Interviewer: The target is a plasmid stabilization protein from Agrococcus: MTLSDWSEHPAARAELLAAADRLPIDVASMLIDAAERAVEDVLAHPDAWPALSTAETNATIRRRTIRPFRMGVVYVVADQRVRVLAYAHERREPGYWASRIEDST

The starting nanobody, numbered sequentially like the target, is: QVQLQESGGGLVQPGGSLRLSCAASGDFNEDILVGWYRQAPGHQRELVAVKSDDGITAYTESVKGRFTISRDNARKMVYLQMNSLKPEDTAVYYCNAMPFYYEDGEYGGEDYWGQGTQVTVSS

A model of the two together, with the target as the first chain:
Amino acid sequence: MTLSDWSEHPAARAELLAAADRLPIDVASMLIDAAERAVEDVLAHPDAWPALSTAETNATIRRRTIRPFRMGVVYVVADQRVRVLAYAHERREPGYWASRIEDST
Amino acid sequence: QVQLQESGGGLVQPGGSLRLSCAASGDFNEDILVGWYRQAPGHQRELVAVKSDDGITAYTESVKGRFTISRDNARKMVYLQMNSLKPEDTAVYYCNAMPFYYEDGEYGGEDYWGQGTQVTVSS
């Protein structure tokens, strides 16, 4: 299944920009391109990437790696739409993005 | 903390080669991007090459195909192989370690620099 409808939590966007701001300009461009490709991979194959273990929600949360930056796109699929919750560095506490998941009506 | 010490600079003829070495000590780990920068008199320090532990390798355009950055994590060494050297490559070359991780609400830590090694290319 391929999806094209997606959204990005504002805190996720802020994380990606903060990471890019740490890096030299040429490397920052590589990070942004790698993150975009990871989101494209998620949209093309929403169920292909590893599910995360979490007790904070019944939703299936998945992670697609952003190589080689030791980061990942953390997302959920709801109503045939991809919701990007985080661009998470591997050293972040697991589940820190959980407050970004809202039980929707 | 990371401490860096460069070696391998010197005087060389155009077309020649040098290999720069950088010995790292302290908290040198996989979350550090290593790099080489250079500064010629009257110019800003400029990036030459950068490498991550496991996949990033980038070069400034003027050195592509001539310079190769490499990294030996077991020995905590960073290298710059410089081939086909030109007079415009004359500069002080600095080894750099740039932590890239997330801690306490922020990315990064302090960048670490060696004291530099002089490379002079003259006919």

Designer: Every structure and binding outcome here is a computed prediction, not a measurement.

Interviewer: The first round changes binder tyrosine 101 to threonine. The tyrosine rests against target Arg91. Is predicted binding diminished?

Designer: Yes, diminished. Threonine finds no steady partner. Losing the Arg91 contact may contribute, though other contacts also change. The starting design remains the current lead.

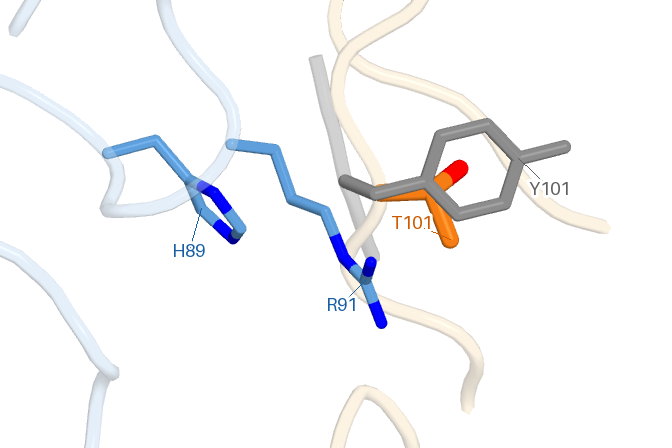
Tyrosine 101 to threonine near target His89 and Arg91, with the old side chain gray, the new orange and target residues blue. These views use one predicted model apiece and draw its polar contacts as dashes; some don't hold up in repeat predictions, and the text doesn't count them.

Interviewer: Say we change glycine 108, which grazes target Arg22, to tryptophan. Gain, loss, or no real change?

Designer: A large predicted gain, making this the current lead. Tryptophan only brushes target Arg22 and Leu23, but the pose shifts. Binder Leu33 now meets target Val27 and Pro68, and binder Asp31 trades salt bridges with target Arg70 and Arg91 for one with Arg67. The benefit probably comes from this repositioning.

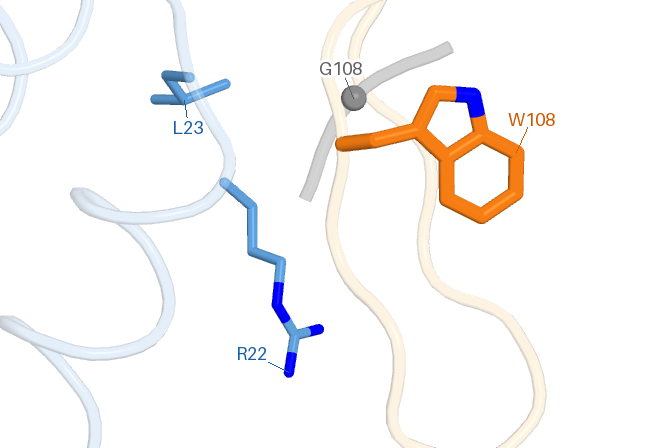
Glycine 108 to tryptophan near target Arg22 and Leu23, with the old binder overlaid on the new pose.

Interviewer: Next come serine 52 to isoleucine, tyrosine 101 to threonine and tryptophan 108 to glycine. Serine touches target Pro68, tyrosine skims His89, and tryptophan skims Arg22 and Leu23. Briefly, the effect?

Designer: They badly impair predicted binding. Isoleucine adds target Phe69, but threonine lacks a partner and the previous round's contact changes reverse, suggesting that binder Trp108 supports the better pose.

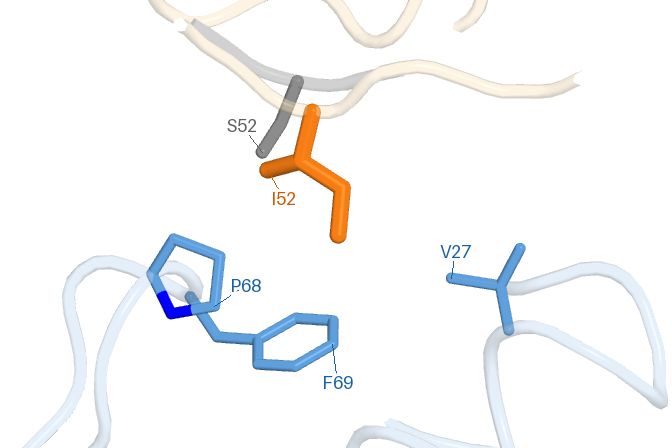
Serine 52 to isoleucine, overlaid near target Val27, Pro68 and Phe69.

Interviewer: Take aspartate 31 to glycine, isoleucine 56 to leucine and glutamate 103 to tryptophan. Aspartate engages target Arg67 and Arg70, isoleucine contacts Met30 and Phe69, and glutamate grazes Arg91. Which way does affinity shift?

Designer: Sharply downward, in the prediction. Glycine loses the salt bridge to target Arg67, leucine keeps only Phe69, and tryptophan finds no lasting contact. The lost charge pair is a plausible cause, but isn't isolated.

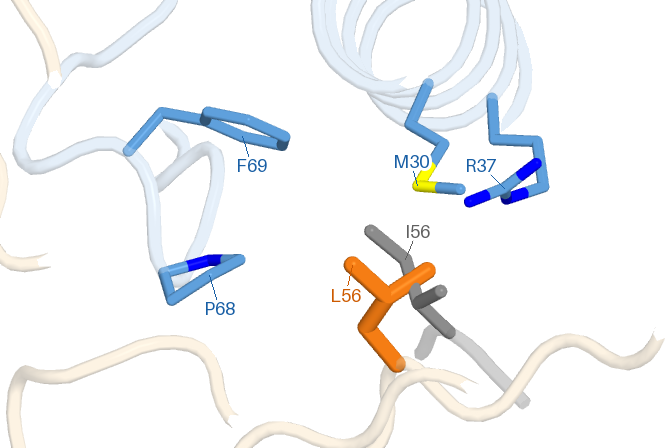
Isoleucine 56 to leucine near target Met30, Arg37, Pro68 and Phe69.

Interviewer: How would isoleucine 56 to aspartate, tyrosine 102 to phenylalanine and tryptophan 108 to aspartate change the interaction? Isoleucine touches target Met30 and Phe69, tyrosine meets His89 and hydrogen-bonds to Arg92, and tryptophan brushes Arg22 and Leu23.

Designer: They are expected to weaken it greatly, and no reliable pose emerges. Placing charges beside hydrophobic residues and removing a hydrogen-bonding hydroxyl could both hurt.

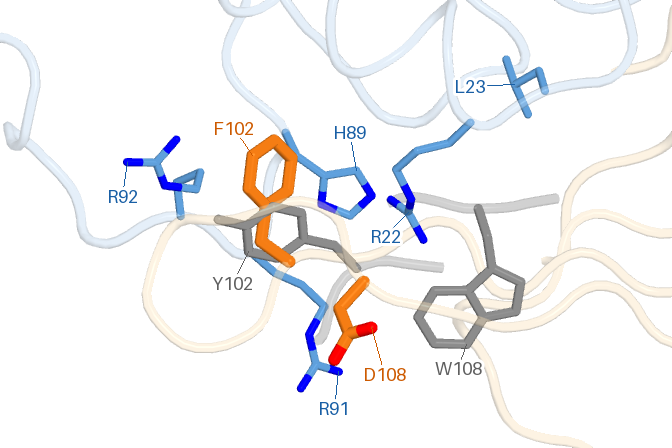
Tyrosine 102 to phenylalanine and tryptophan 108 to aspartate near target Arg22, Leu23, His89 and Arg92.

Interviewer: Now aspartate 31, leucine 33 and glycine 109 each go to asparagine, with glycine 105 to aspartate. The old aspartate pairs with target Arg67, and leucine covers Val27 and Pro68. Binder Gly109 grazes target Arg22 and Leu23, while binder Gly105 has no steady partner. Improvement or regression?

Designer: A large predicted regression, with the binder's placement uncertain. Giving up both a salt bridge and hydrophobic packing may explain it.

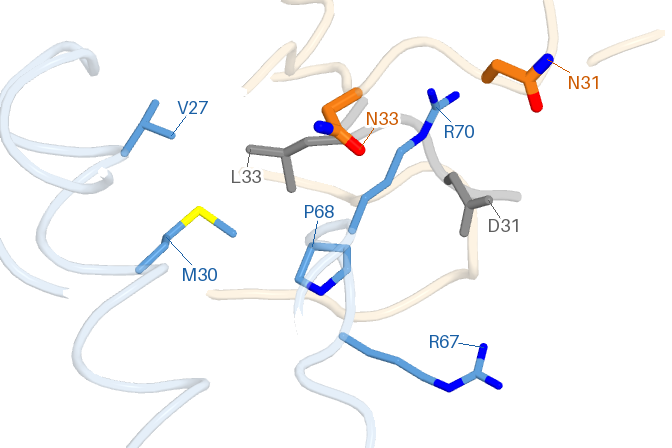
Leucine 33 and aspartate 31 to asparagine near target Val27, Arg67, Pro68 and Arg70.

Interviewer: Consider aspartate 31 to glutamate, serine 52 to tryptophan and tyrosine 107 to serine. The first two touch target Arg67 and Pro68, respectively. Tyrosine nestles among target Ala19, Leu23, Met71 and His89, hydrogen-bonding to Phe69's backbone. Is predicted binding diminished?

Designer: Yes. In a different pose, glutamate pairs with target Arg70 and Arg91 but approaches the like-charged Glu90, and tryptophan covers Pro68 and Phe69. Serine keeps none of the tyrosine's contacts, a likely cost.

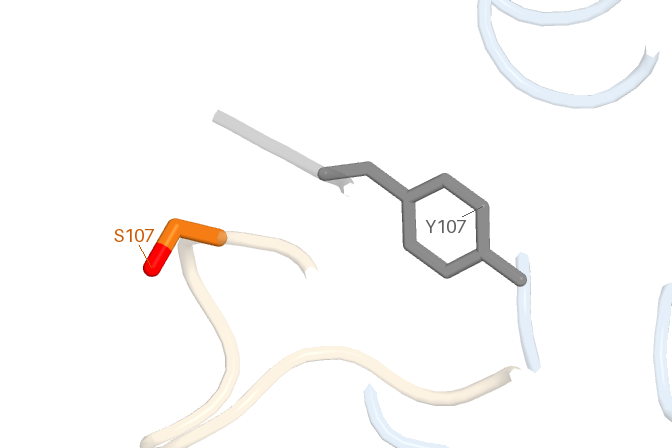
Tyrosine 107 to serine, with the old binder overlaid on the new pose.

Interviewer: Say we combine aspartate 31 to proline, phenylalanine 100 to leucine and glycine 105 to serine. Aspartate pairs with target Arg67, phenylalanine sits against Leu23, Val27, Pro68 and Phe69, and glycine is unengaged. Gain, loss, or neither?

Designer: A large predicted loss, without a dependable pose. Leucine may underfill the hydrophobic patch, while proline removes a charge and could distort CDR1.

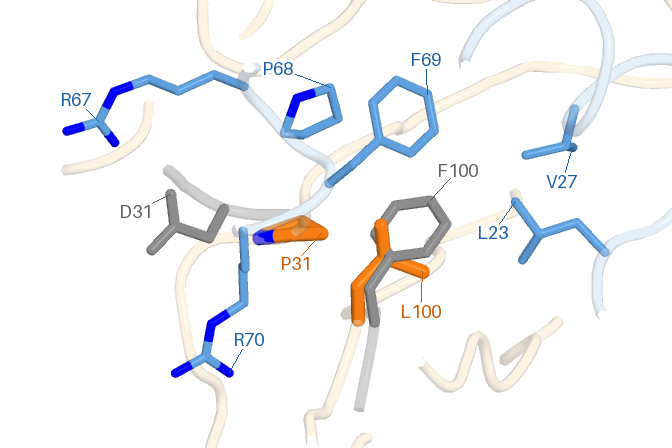
Phenylalanine 100 to leucine and aspartate 31 to proline, overlaid on the earlier pose near target Leu23, Val27, Arg67 and Phe69.

Interviewer: Next are isoleucine 56 to leucine, proline 99 to aspartate and tyrosine 102 to tryptophan. Isoleucine touches target Met30 and Phe69, proline lacks a partner, and tyrosine meets His89 and Arg92. Briefly, the effect?

Designer: They improve predicted binding, and all join the current lead. Leucine moves to target Ala34 and Arg37, aspartate pairs with Arg70, and tryptophan keeps the packing without the hydrogen bond. Binder Glu30 and Asp31 gain salt bridges to target Arg67 and Arg70, respectively, so better charge matching may contribute.

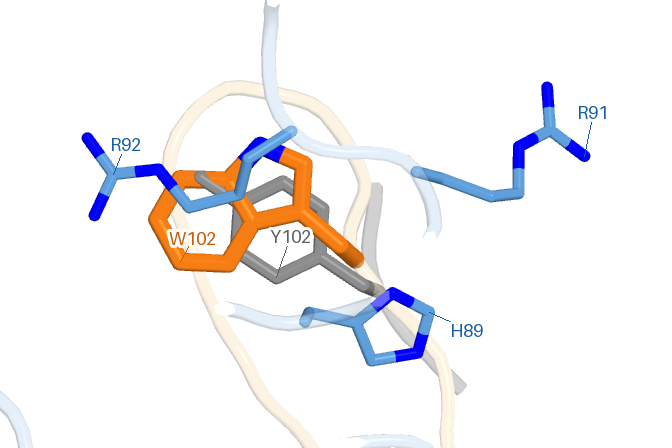
Tyrosine 102 to tryptophan near target His89, Arg91 and Arg92.

Interviewer: Take isoleucine 32 to glycine, leucine 56 to tyrosine, phenylalanine 100 to leucine and tryptophan 102 to glutamine. In order, the originals graze target Pro68, touch Ala34 and Arg37, fill the patch around Phe69, and cover His89 and Arg92. Which way does affinity move?

Designer: Predicted affinity falls steeply, and no pose is trustworthy. Removing two well-packed CDR3 aromatics is a likely contributor.

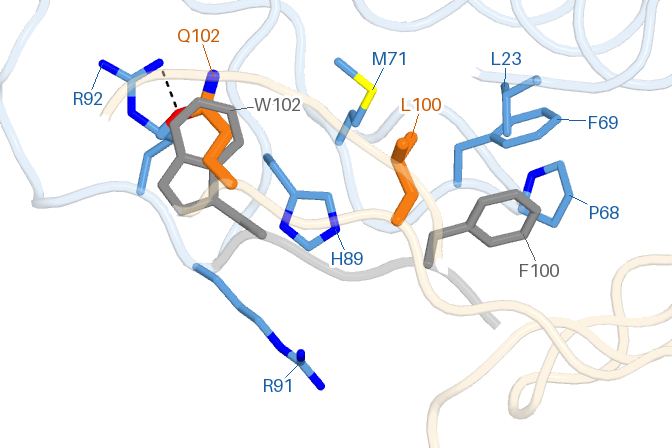
Phenylalanine 100 to leucine and tryptophan 102 to glutamine near target Leu23, Phe69, His89 and Arg92.

Interviewer: How would lysine 51 to isoleucine, threonine 57 to lysine and tyrosine 107 to arginine change the interaction? The old lysine is unengaged, threonine skims target Met30, and tyrosine occupies its niche by Met71.

Designer: They would greatly weaken predicted binding. None makes steady contact, and binder Glu106 loses its salt bridge to target Arg22. Arginine probably suits neither the largely hydrophobic niche nor its positive surroundings.

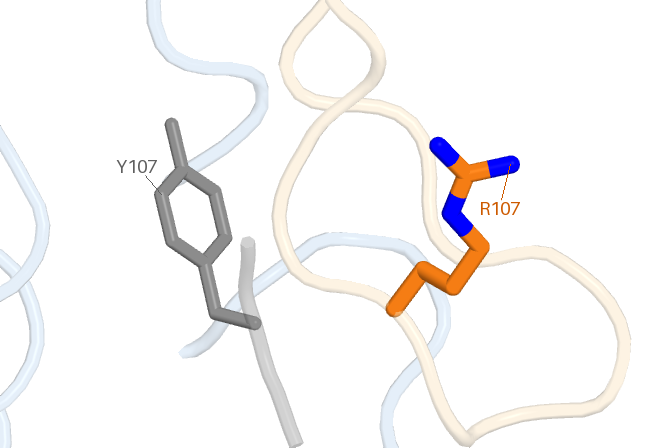
Tyrosine 107 to arginine, with the old binder overlaid on the new pose.

Interviewer: Now aspartate 31 to tyrosine, leucine 33 to alanine, valine 50 to isoleucine and leucine 56 to tyrosine. Their respective target partners are Arg67 and Arg70; Val27, Met30 and Pro68; Met30; and Ala34 and Arg37. Improvement or regression?

Designer: A large predicted regression, with a shifted pose. Isoleucine retains target Met30, and binder Tyr56 moves to target Arg67. Binder Tyr31 loses the salt bridges and alanine keeps only target Pro68, both plausible costs.

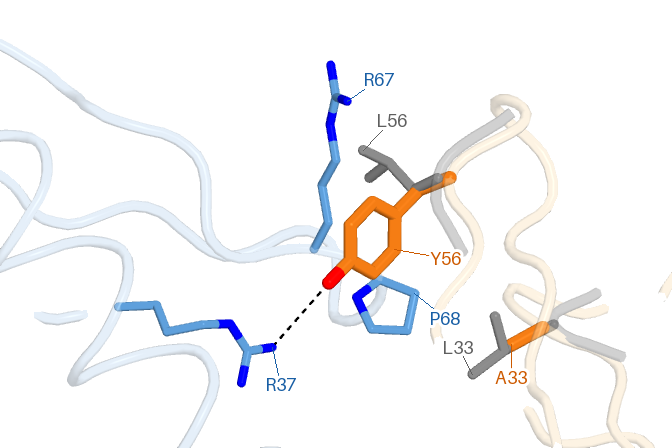
Leucine 56 to tyrosine and leucine 33 to alanine, overlaid near target Arg37, Arg67 and Pro68.

Interviewer: Does serine 52 to alanine, against target Pro68, diminish predicted binding?

Designer: No, it is about the same, so the current lead stays. Alanine keeps that contact, suggesting the hydroxyl is dispensable.

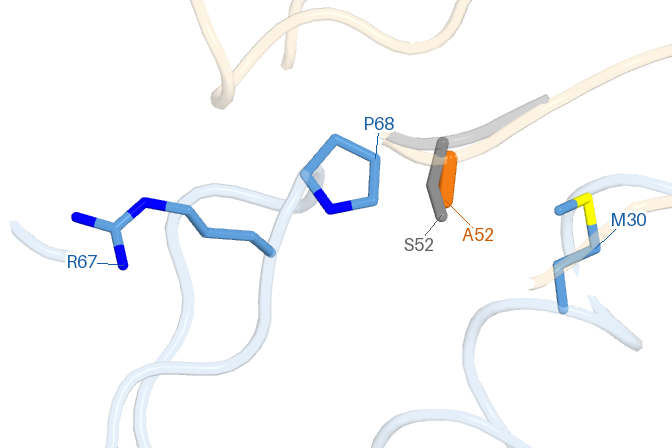
Serine 52 to alanine near target Met30, Arg67 and Pro68.

Interviewer: Say we change valine 50, which touches target Met30, to alanine. Gain, loss, or neither?

Designer: No real change is predicted, and valine stays. Alanine still reaches target Met30, so the extra bulk seems unnecessary.

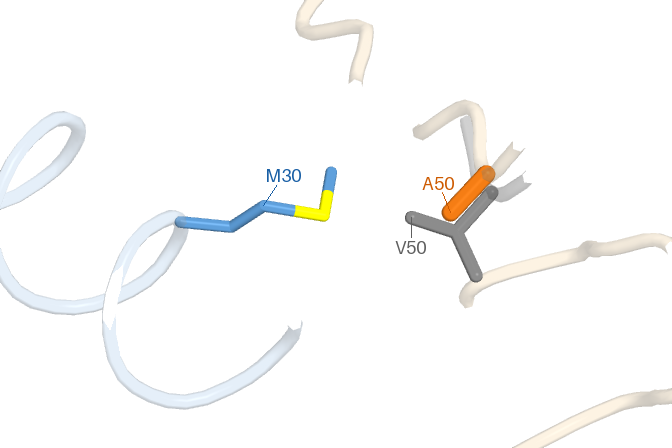
Valine 50 to alanine beside target Met30.

Interviewer: Next come asparagine 29 to glutamate, serine 52 to alanine, glycine 55 to proline and tyrosine 101 to valine. Asparagine grazes target Arg70, serine touches Pro68, glycine is unengaged, and tyrosine skims His89. Briefly, the effect?

Designer: They improve predicted binding, and all enter the current lead. Glutamate pairs with target Arg70 and proline rests on Arg37, while alanine and valine preserve the old contacts. The additions may outweigh binder Glu30 losing target Arg67, though no replacement can be credited alone.

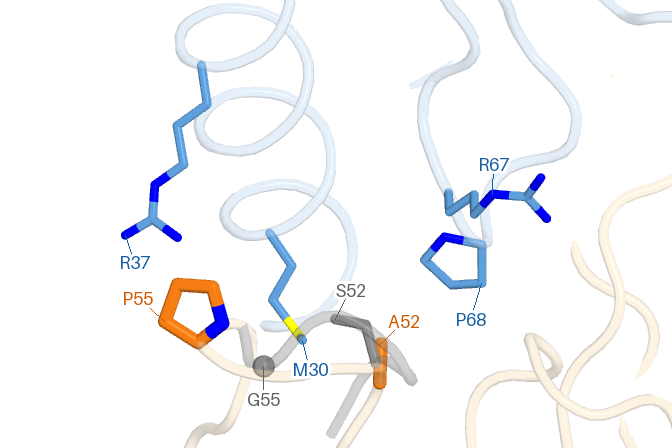
Serine 52 to alanine and glycine 55 to proline near target Met30, Arg37, Arg67 and Pro68.

Interviewer: Take glutamate 29 to aspartate, proline 55 to tryptophan, threonine 57 to proline and tryptophan 102 to arginine. In order, the originals pair with target Arg70, touch Arg37, graze Met30, and cover His89, Arg91 and Arg92. Which way does affinity shift?

Designer: It is expected to drop sharply. The new tryptophan adds contacts with target Ala34 and Arg67's backbone, but proline and the shorter aspartate lack partners. Arginine sits beside target Arg92, probably causing repulsion.

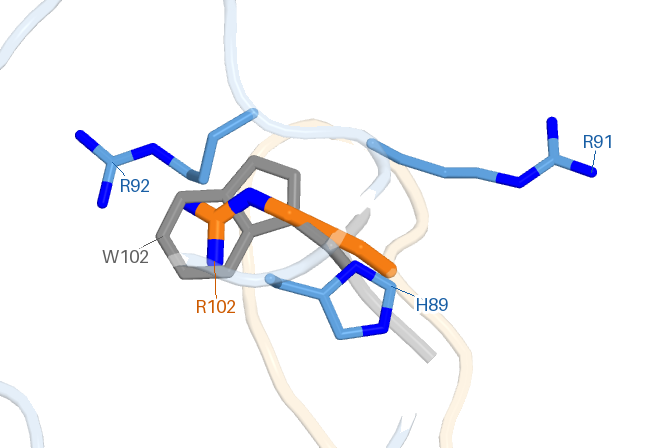
Tryptophan 102 to arginine near target His89, Arg91 and Arg92.

Interviewer: How would leucine 33 to methionine, leucine 56 to aspartate, aspartate 99 to glutamine and tryptophan 102 to tyrosine change the interaction? Their respective target partners are Val27, Met30 and Pro68; Ala34; Arg70; and His89, Arg91 and Arg92.

Designer: They would weaken predicted binding. Methionine adds target Phe69, aspartate pairs with Arg37, and tyrosine trades Arg91 packing for a hydrogen bond to Arg92. These gains may not offset glutamine's loss of the Arg70 salt bridge.

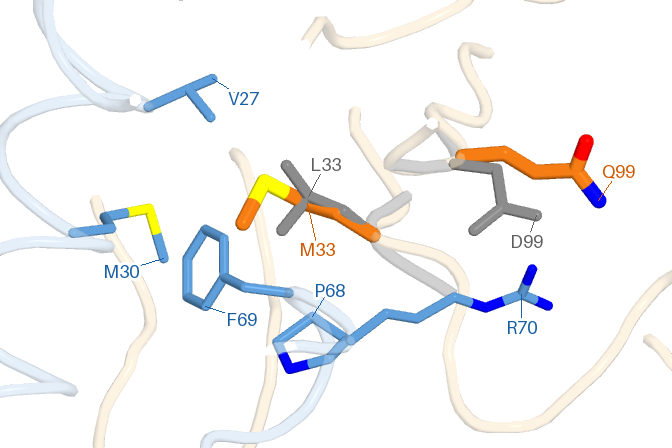
Leucine 33 to methionine and aspartate 99 to glutamine near target Val27, Met30, Phe69 and Arg70.

Interviewer: Which design is best overall?

Designer: The one from round fifteen, predicted to bind far better than the start. It carries Glu29, Ala52, Pro55, Leu56, Asp99, Val101, Trp102 and Trp108: QVQLQESGGGLVQPGGSLRLSCAASGDFEEDILVGWYRQAPGHQRELVAVKADDPLTAYTESVKGRFTISRDNARKMVYLQMNSLKPEDTAVYYCNAMDFVWEDGEYWGEDYWGQGTQVTVSS

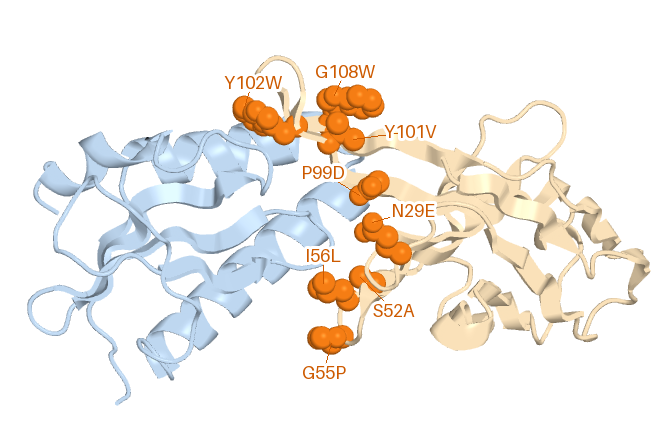
The final complex, with the target pale blue, the binder pale orange and changed side chains as orange spheres.

Interviewer: What does this target want from a binder?

Designer: The predictions favor CDR3 aromatics: Phe100 on the target's Leu23, Val27, Pro68 and Phe69 patch, Tyr107 beside target Met71, and Trp102 against target His89, Arg91 and Arg92. Binder Trp108 seems to set the pose, while binder Leu33, Pro55 and Leu56 add nonpolar packing. Alanine suffices at binder positions 50 and 52.

They also favor acids facing the target's arginines: binder Glu29 and Asp99 with Arg70, Asp31 with Arg67, and Glu106 with Arg22. They argue against shrinking the aromatics, removing those acids, or putting positive charge at binder positions 102 and 107, although most of that evidence comes from combined replacements.